# Editing a nanobody against a bacterial multi-ubiquitin domain-containing protein

Target, a bacterial multi-ubiquitin domain-containing protein: MNDHKITILINQTPYHFEQDTLSPQNFRDAVHAPGEYEVWQILKSPDPEGQLPKDDLQVTSEVLIKSGQHYRVVPPGTFGGTDGV

Starting nanobody, numbered sequentially rather than by an antibody scheme: QVKLEESGGGLVQAGGSLRLSCAASERPSDDYLTAWFRQAPGAEREFVAVINSDNDETYYADSVKGRFTISRDNAKVTVYLQMNNLKREDTAVYFCAVVVHRKIGGSDIFDVYWGQGTQVTVSS

This is the structural model for those sequences.
């Protein structure tokens, strides 16, 4: 069977992959999202100062995933200066 | 279709312990994960713990590491969450979920099945 298994959270739900590299489309497919949705890696927060996550990274190409990482797949209208989620 | 039933919730004093159970109506034929989530009033549902049905690998949210243990009993298709050293911030409705991995047309597709939830209340 598989010698390594990688479990990540996408939109707060855990998903299991037998590969360690995912494209943005792989994330979208996992949650049944349209191709225009953006993929973001959410870094752990709050930091010691109690602020919300800062340094979230948009995933625009293949990334190496590691178990325990958090990602969001969101509509494009919720990013880039528009308030709301 | 997998149906899930949580049990074991209740009222407990801080520092105490509870064990939650998640019973599934059937074992999925595909690869799957079983996970626990919790949702406090006014908050988003958050991940607590997950176990992989194939190799028993587990992962925990940082807030519960060292205090909570997820395990399973293959004969009963039941997953447990042992919660020790409970704190007031652990008060929430706890949900179990099964995430079934399917391969369709070369794509990885996941189906998620949720339980109804069980209340855990930690008093001081």
């Amino acid at each position: 069977m598989n010698d390594h298994k990688i479990t990540i959270l996408i939109n707060q739900t855990p998903y299991h992959f037998e590969q360690d590299t995912l494209s943005p489309q792989n994330f979208r497919d996992a949650v049944h999202a349209p191709g225009e949705y953006e993929v973001w890696q959410i870094l752990k927060s709050p930091d010691p100062e109690g602020q919300l996550p800062k340094d979230d990274l948009q995933v625009t190409s293949e990334v190496l995933i590691k178990s325990g990482q958090h990602y969001r797949v969101v509509p494009p209208g919720t990013f880039g200066g528009t308030d709301g989620v | 279709q997998v149906k899930l039933e949580e049990s074991g919730g209740g009222l407990v004093q801080a520092g105490g312990s509870l064990r939650l159970s998640c019973a599934a109506s059937e074992r999925p034929s595909d690869d799957y994960l079983t996970a626990w989530f919790r949702q406090a009033p006014g908050a988003e549902r958050e991940f607590v713990a997950v176990i992989n049905s194939d190799n028993d690998e587990t992962y925990y949210a940082d807030s519960v590491k060292g205090r909570f243990t997820i395990s399973r009993d293959n004969a009963k298709v039941t997953v447990y969450l042992q919660m020790n050293n409970l704190k007031r911030e652990d008060t929430a409705v706890y949900f179990c979920a099964v995430v079934v991995h399917r391969k369709i047309g070369g794509s990885d597709i996941f189906d998620v099945y949720w339980g109804q939830g069980t209340q855990v209340t930690v008093s001081s």

Nothing was measured at the bench; every structure and every effect on binding is a model's prediction.

## V50G and D108Y

This pair weakened predicted affinity relative to the starting nanobody, the first parent. It removed a side chain in CDR2 and replaced an acid with an aromatic ring in CDR3. Neither parent nor mutant could be placed reliably on the target, so contacts offered no explanation.

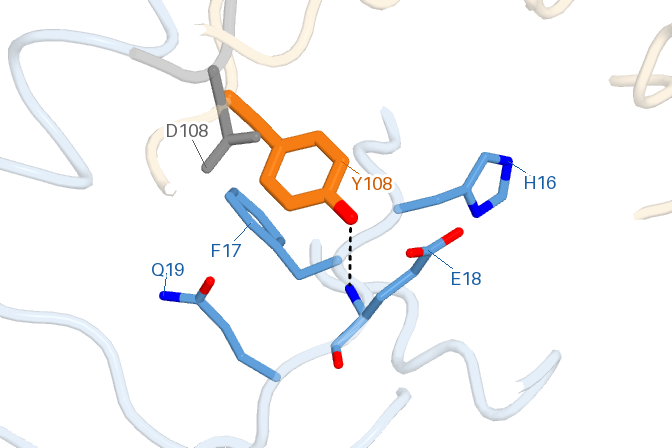
D108Y near target His16, Phe17, Glu18 and Gln19, with the old side chain gray, the new one orange and target residues blue. Only one of the repeated predictions is pictured each time, with dashes for its possible hydrogen bonds; the description keeps to bonds found in a majority of the models.

## L33A

With L33A, predicted binding weakened. The edit cut a hydrophobic CDR1 side chain back to a methyl group, but the binding mode remained too uncertain to identify any lost contact.

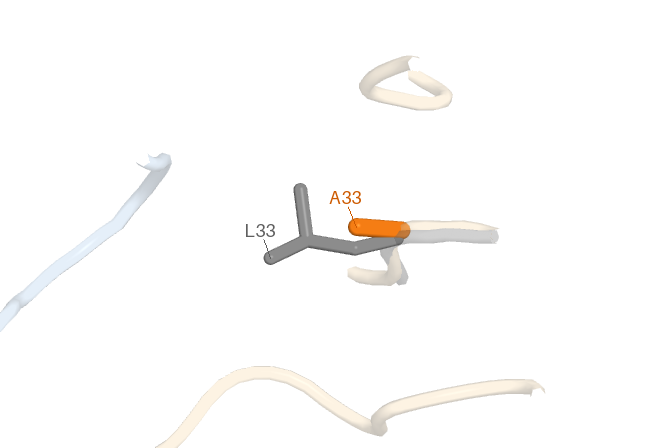
L33A, with the old binder laid onto the new pose and no target residue close enough to draw.

## E57D

In terms of predicted binding, E57D was neither a gain nor a loss. It shortened a CDR2 side chain while keeping its charge, and the nanobody's placement stayed unresolved.

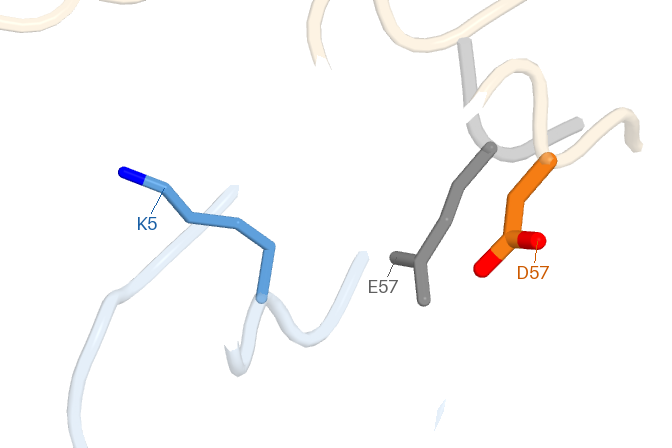
E57D near target Lys5.

## N55R

N55R left predicted affinity about as it was. Adding this long, positive side chain to CDR2 produced no dependable pose, and the parent was kept.

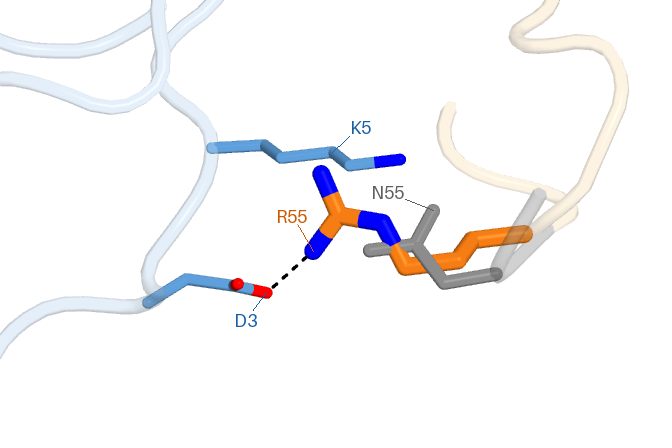
N55R near target Asp3 and Lys5.

## V99F and F110K

With these CDR3 edits, modelled binding weakened. One added an aromatic ring and the other exchanged a ring for a positive charge. Without a trustworthy pose, neither could be singled out.

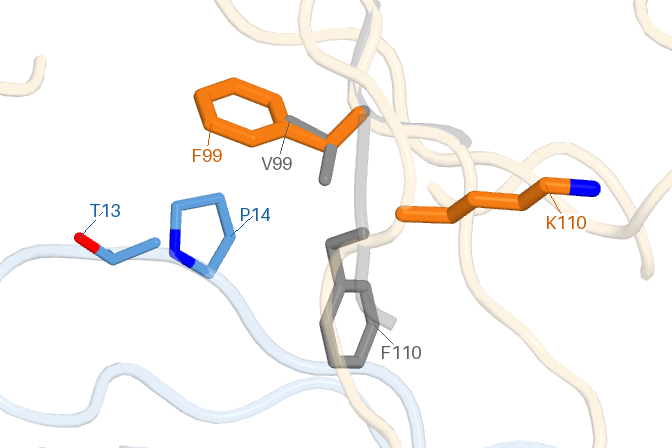
V99F and F110K near target Thr13 and Pro14, with the old binder laid onto the new pose.

## V50I and D108Q

For predicted binding, this pair was a step backward from the parent. It enlarged a hydrophobic CDR2 residue and neutralized a CDR3 acid, again leaving no reliable interface to interpret.

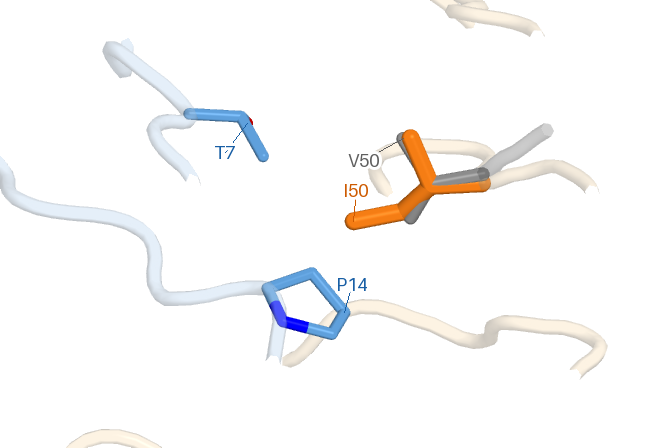
V50I near target Thr7 and Pro14.

## L33M and V99I

These edits greatly improved predicted affinity, and the mutant became the parent. The nanobody now settled into a defined pose. Its Met33, in CDR1, packed against target Pro14, Tyr15 and His16, while its Ile99, in CDR3, met Pro14 and Tyr15.

Methionine is more flexible than leucine, and isoleucine is one carbon larger than valine. Together they may have fitted the rings along this target strand more closely, though their contributions were not separated.

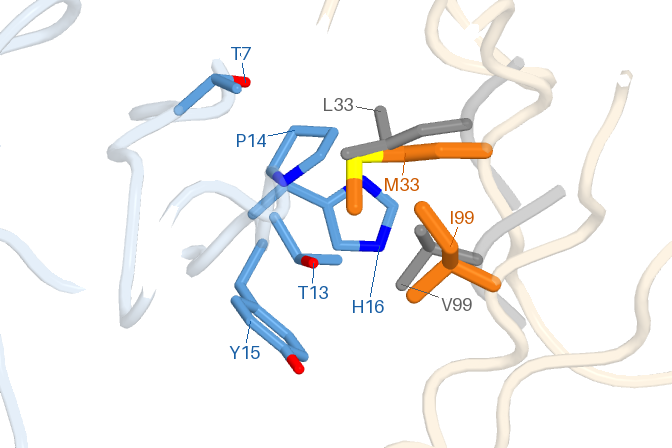
L33M and V99I with target Thr7, Thr13, Pro14, Tyr15 and His16.

## Y32V and N52I

With this pair, predicted binding weakened sharply, and the defined pose was lost. In the parent, CDR1 Tyr32 only grazed target His16, whereas CDR2 Asn52 hydrogen-bonded to target Thr7 and His16. Isoleucine's side chain cannot form such bonds, making N52I a plausible but unproven cause.

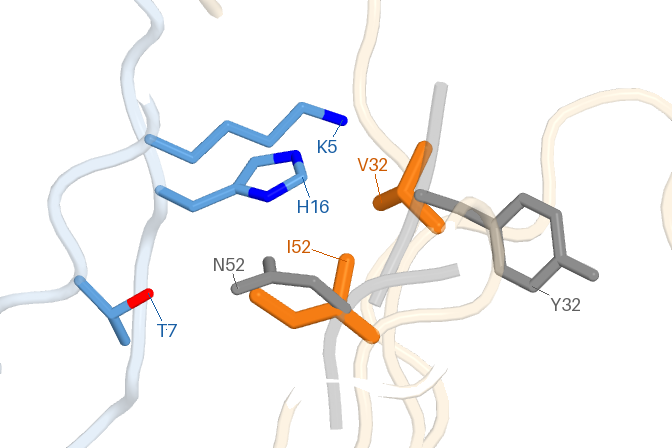
Y32V and N52I with target Lys5, Thr7 and His16.

## N52L and D111S

In predicted binding, this mutant fell far behind the parent. The binder's Leu52 merely brushed target Lys5, Thr7 and His16, replacing the asparagine's hydrogen bonds. In CDR3, Asp111 had hydrogen-bonded to target His32, but Ser111 found no lasting partner.

The loop also lost Ile99's packing on target Tyr15, Ser107's packing on target Asp29 and Asp108's backbone bond with target Ala30. Removing polar anchors on separate loops probably loosened the wider interface.

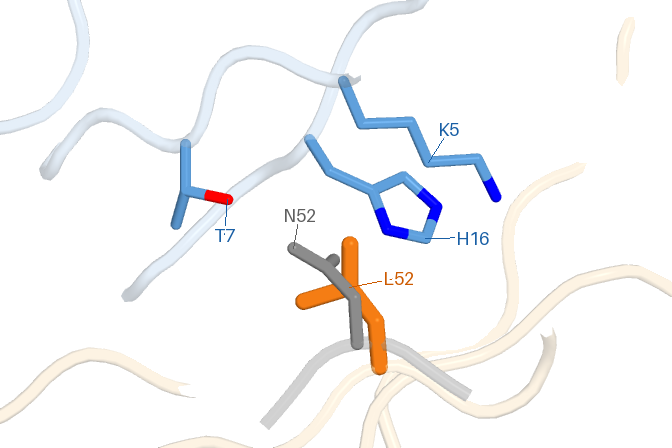
N52L with target Lys5, Thr7 and His16.

## M33L and N52D

These edits weakened predicted affinity. The restored Leu33 still lay against target Pro14, Tyr15 and His16, so methionine was not essential for that contact. The binder's Asp52 kept the hydrogen bond to target His16 but not to Thr7.

In CDR3, His101 gained a bond to the target's His16 backbone, while Ser107 let go of target Asp29 and Asp108 lost its backbone bond with target Ala30. Either edit could have caused this rearrangement.

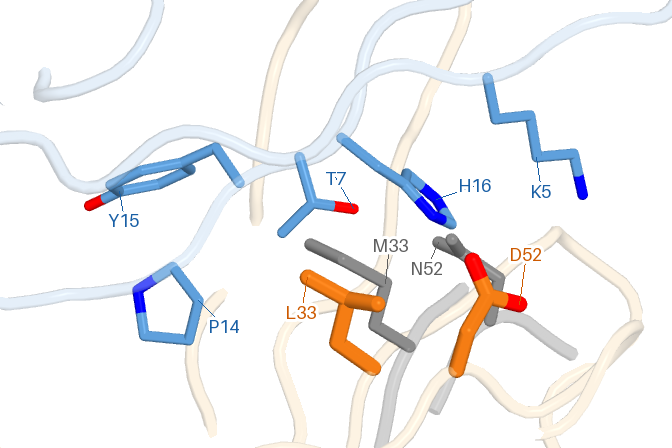
M33L and N52D with target Lys5, Thr7, Pro14, Tyr15 and His16.

## D31N

With D31N, computed binding weakened. Asp31 in CDR1 had formed a salt bridge with target Lys5, despite lying near the like-charged target Glu18. Neutral Asn31 only skimmed Lys5, His16 and Glu18, and the binder's Ser107 lost its packing on target Asp29. In this parent, the salt bridge apparently outweighed the repulsion.

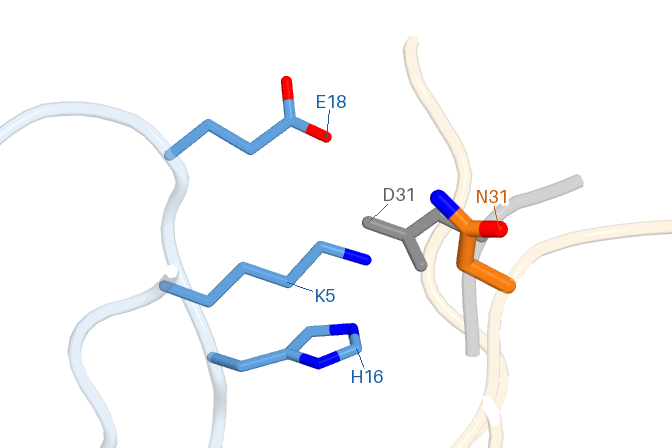
D31N with target Lys5, His16 and Glu18.

## D31Q and E57Y

For predicted binding, this pair was a large step backward, leaving no dependable pose. Gln31 removed the charge that had paired with target Lys5. In CDR2, bulky tyrosine replaced Glu57, which had only lightly touched target His4 and Lys5. The drop exceeded that for D31N, but either glutamine's extra length or the tyrosine could have been responsible.

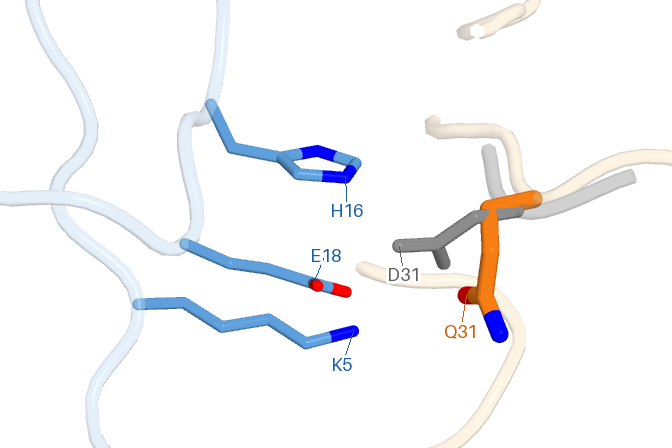
D31Q with target Lys5, His16 and Glu18.

## Y59S

Y59S greatly weakened predicted affinity. Tyr59 in CDR2 had rested against target Thr7 and Ser67 and hydrogen-bonded to Ser67. Serine kept a hydroxyl but made no persistent contact, suggesting that this position needed enough length and bulk to reach the target.

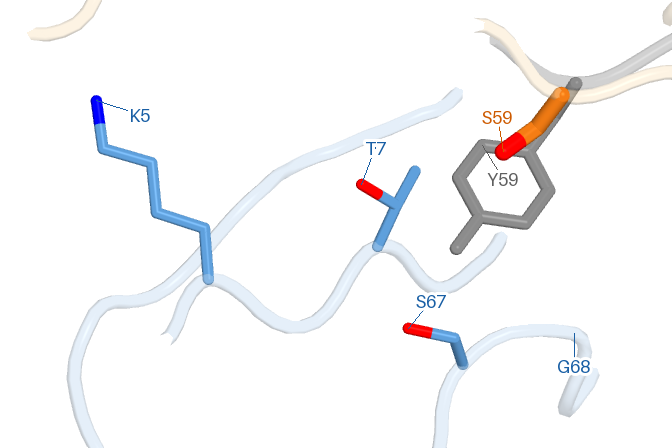
Y59S with target Lys5, Thr7, Ser67 and Gly68.

## Y32D

With Y32D, predicted binding improved, and the mutant became the parent. Like the tyrosine before it, the binder's Asp32 made only glancing contact with target His16. The gain appeared next door, where the backbone of Asp31 now hydrogen-bonded to His16. The edit may therefore have helped indirectly, by letting CDR1 sit differently.

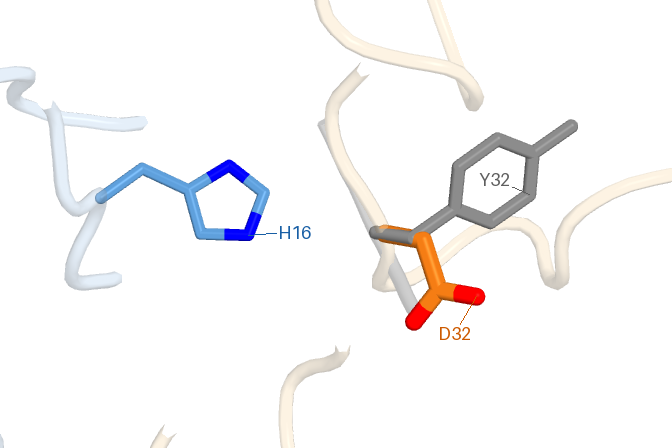
Y32D with target His16.

## F110H

In terms of predicted binding, F110H was a large step backward, and the pose became uncertain. Phe110 in CDR3 had nestled against target Tyr15, His16, Phe17 and Ala30, with its backbone hydrogen-bonded to the Ala30 backbone and to target His32. Histidine's smaller, more polar ring probably filled this largely hydrophobic site poorly, which could also have unsettled those backbone bonds.

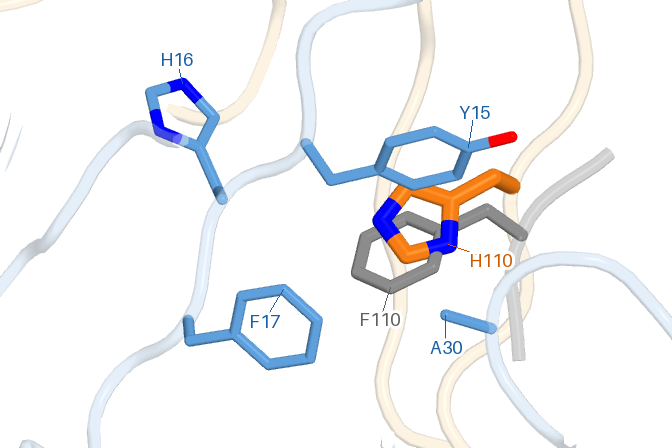
F110H with target Tyr15, His16, Phe17 and Ala30.

## S107N

S107N weakened predicted affinity. Ser107 in CDR3 had sat against target Asp29 and hydrogen-bonded to it, whereas Asn107 hardly reached contact. Asparagine can also donate hydrogen bonds, so the problem was probably its size or geometry.

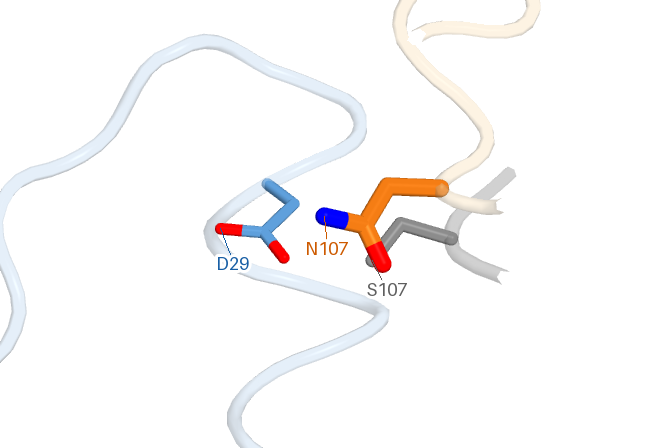
S107N with target Asp29.

## N52D and Y59M

With this CDR2 pair, predicted binding improved, and both edits were kept. The binder's Asp52 retained the hydrogen bond to target His16 and added a salt bridge with target Lys5. Tyr59 no longer had a stable contact in this parent, whereas Met59 packed against target Thr7 and Leu9.

Elsewhere in the binder, His101 gained a hydrogen bond to target His16, and Asp31 lost its salt bridge, so Lys5 had in effect changed partners. N52D had earlier been part of a weaker mutant, with a different companion edit and parent, so its own contribution remained uncertain.

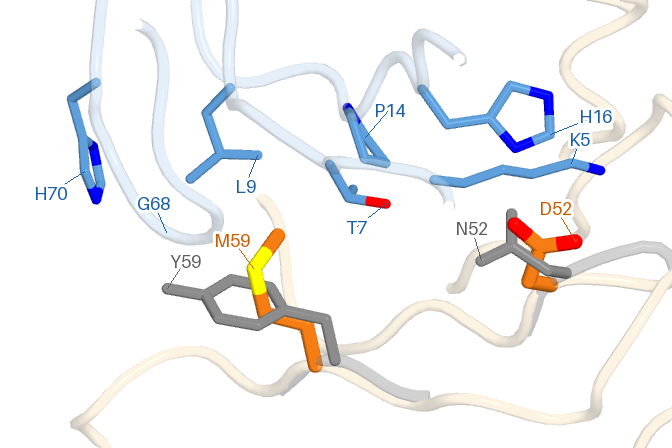
N52D and Y59M with target Lys5, Thr7, Leu9, Pro14, His16, Gly68 and His70.

## The final design

The best design overall carried Y32D, L33M, N52D, Y59M and V99I. It had a confidently modelled interface and was predicted to bind far better than the starting nanobody.

Final sequence: QVKLEESGGGLVQAGGSLRLSCAASERPSDDDMTAWFRQAPGAEREFVAVIDSDNDETMYADSVKGRFTISRDNAKVTVYLQMNNLKREDTAVYFCAVIVHRKIGGSDIFDVYWGQGTQVTVSS

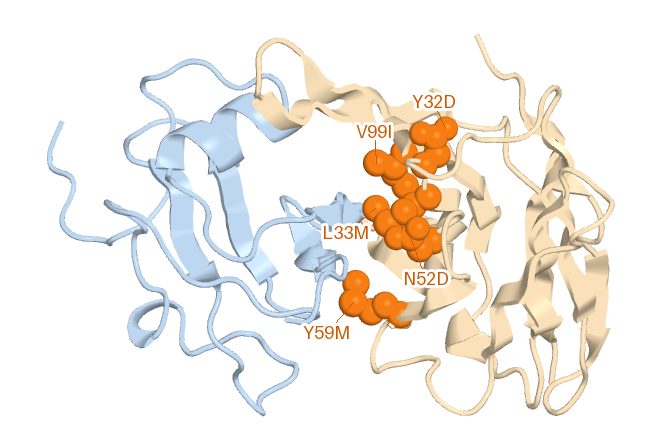
The whole final complex, with the target pale blue, the binder pale orange and side chains that differ from the start as orange spheres.

## What this target wants

The predictions favor hydrophobic cover over the target strand from Thr13 to His16, supplied by the binder's Met33, Ile99 and Val50 and its framework Phe37 and Phe47. Binder position 59 appears to need a long side chain, with methionine reaching target Thr7 and Leu9. Position 110 favors phenylalanine against target Tyr15, His16, Phe17 and Ala30.

Around this core, they favor matched polar partners. Target Lys5 pairs with the binder's Asp52 and Asp54, and target Glu18 with its Lys103. Target His16 hydrogen-bonds to the binder's Asp52, His101 and Asp31 backbone, the last seemingly helped by aspartate at 32. In CDR3, the small Ser107 bonds to target Asp29, Asp111 bonds to target His32, and the backbones of Asp108 and Phe110 pair with target Ala30.

The predictions argue against serine at binder position 59, histidine at 110, asparagine at 107 and neutralizing Asp31 while it pairs with target Lys5. Hydrophobic residues at 52 also look unfavorable, although they were only tried alongside other edits.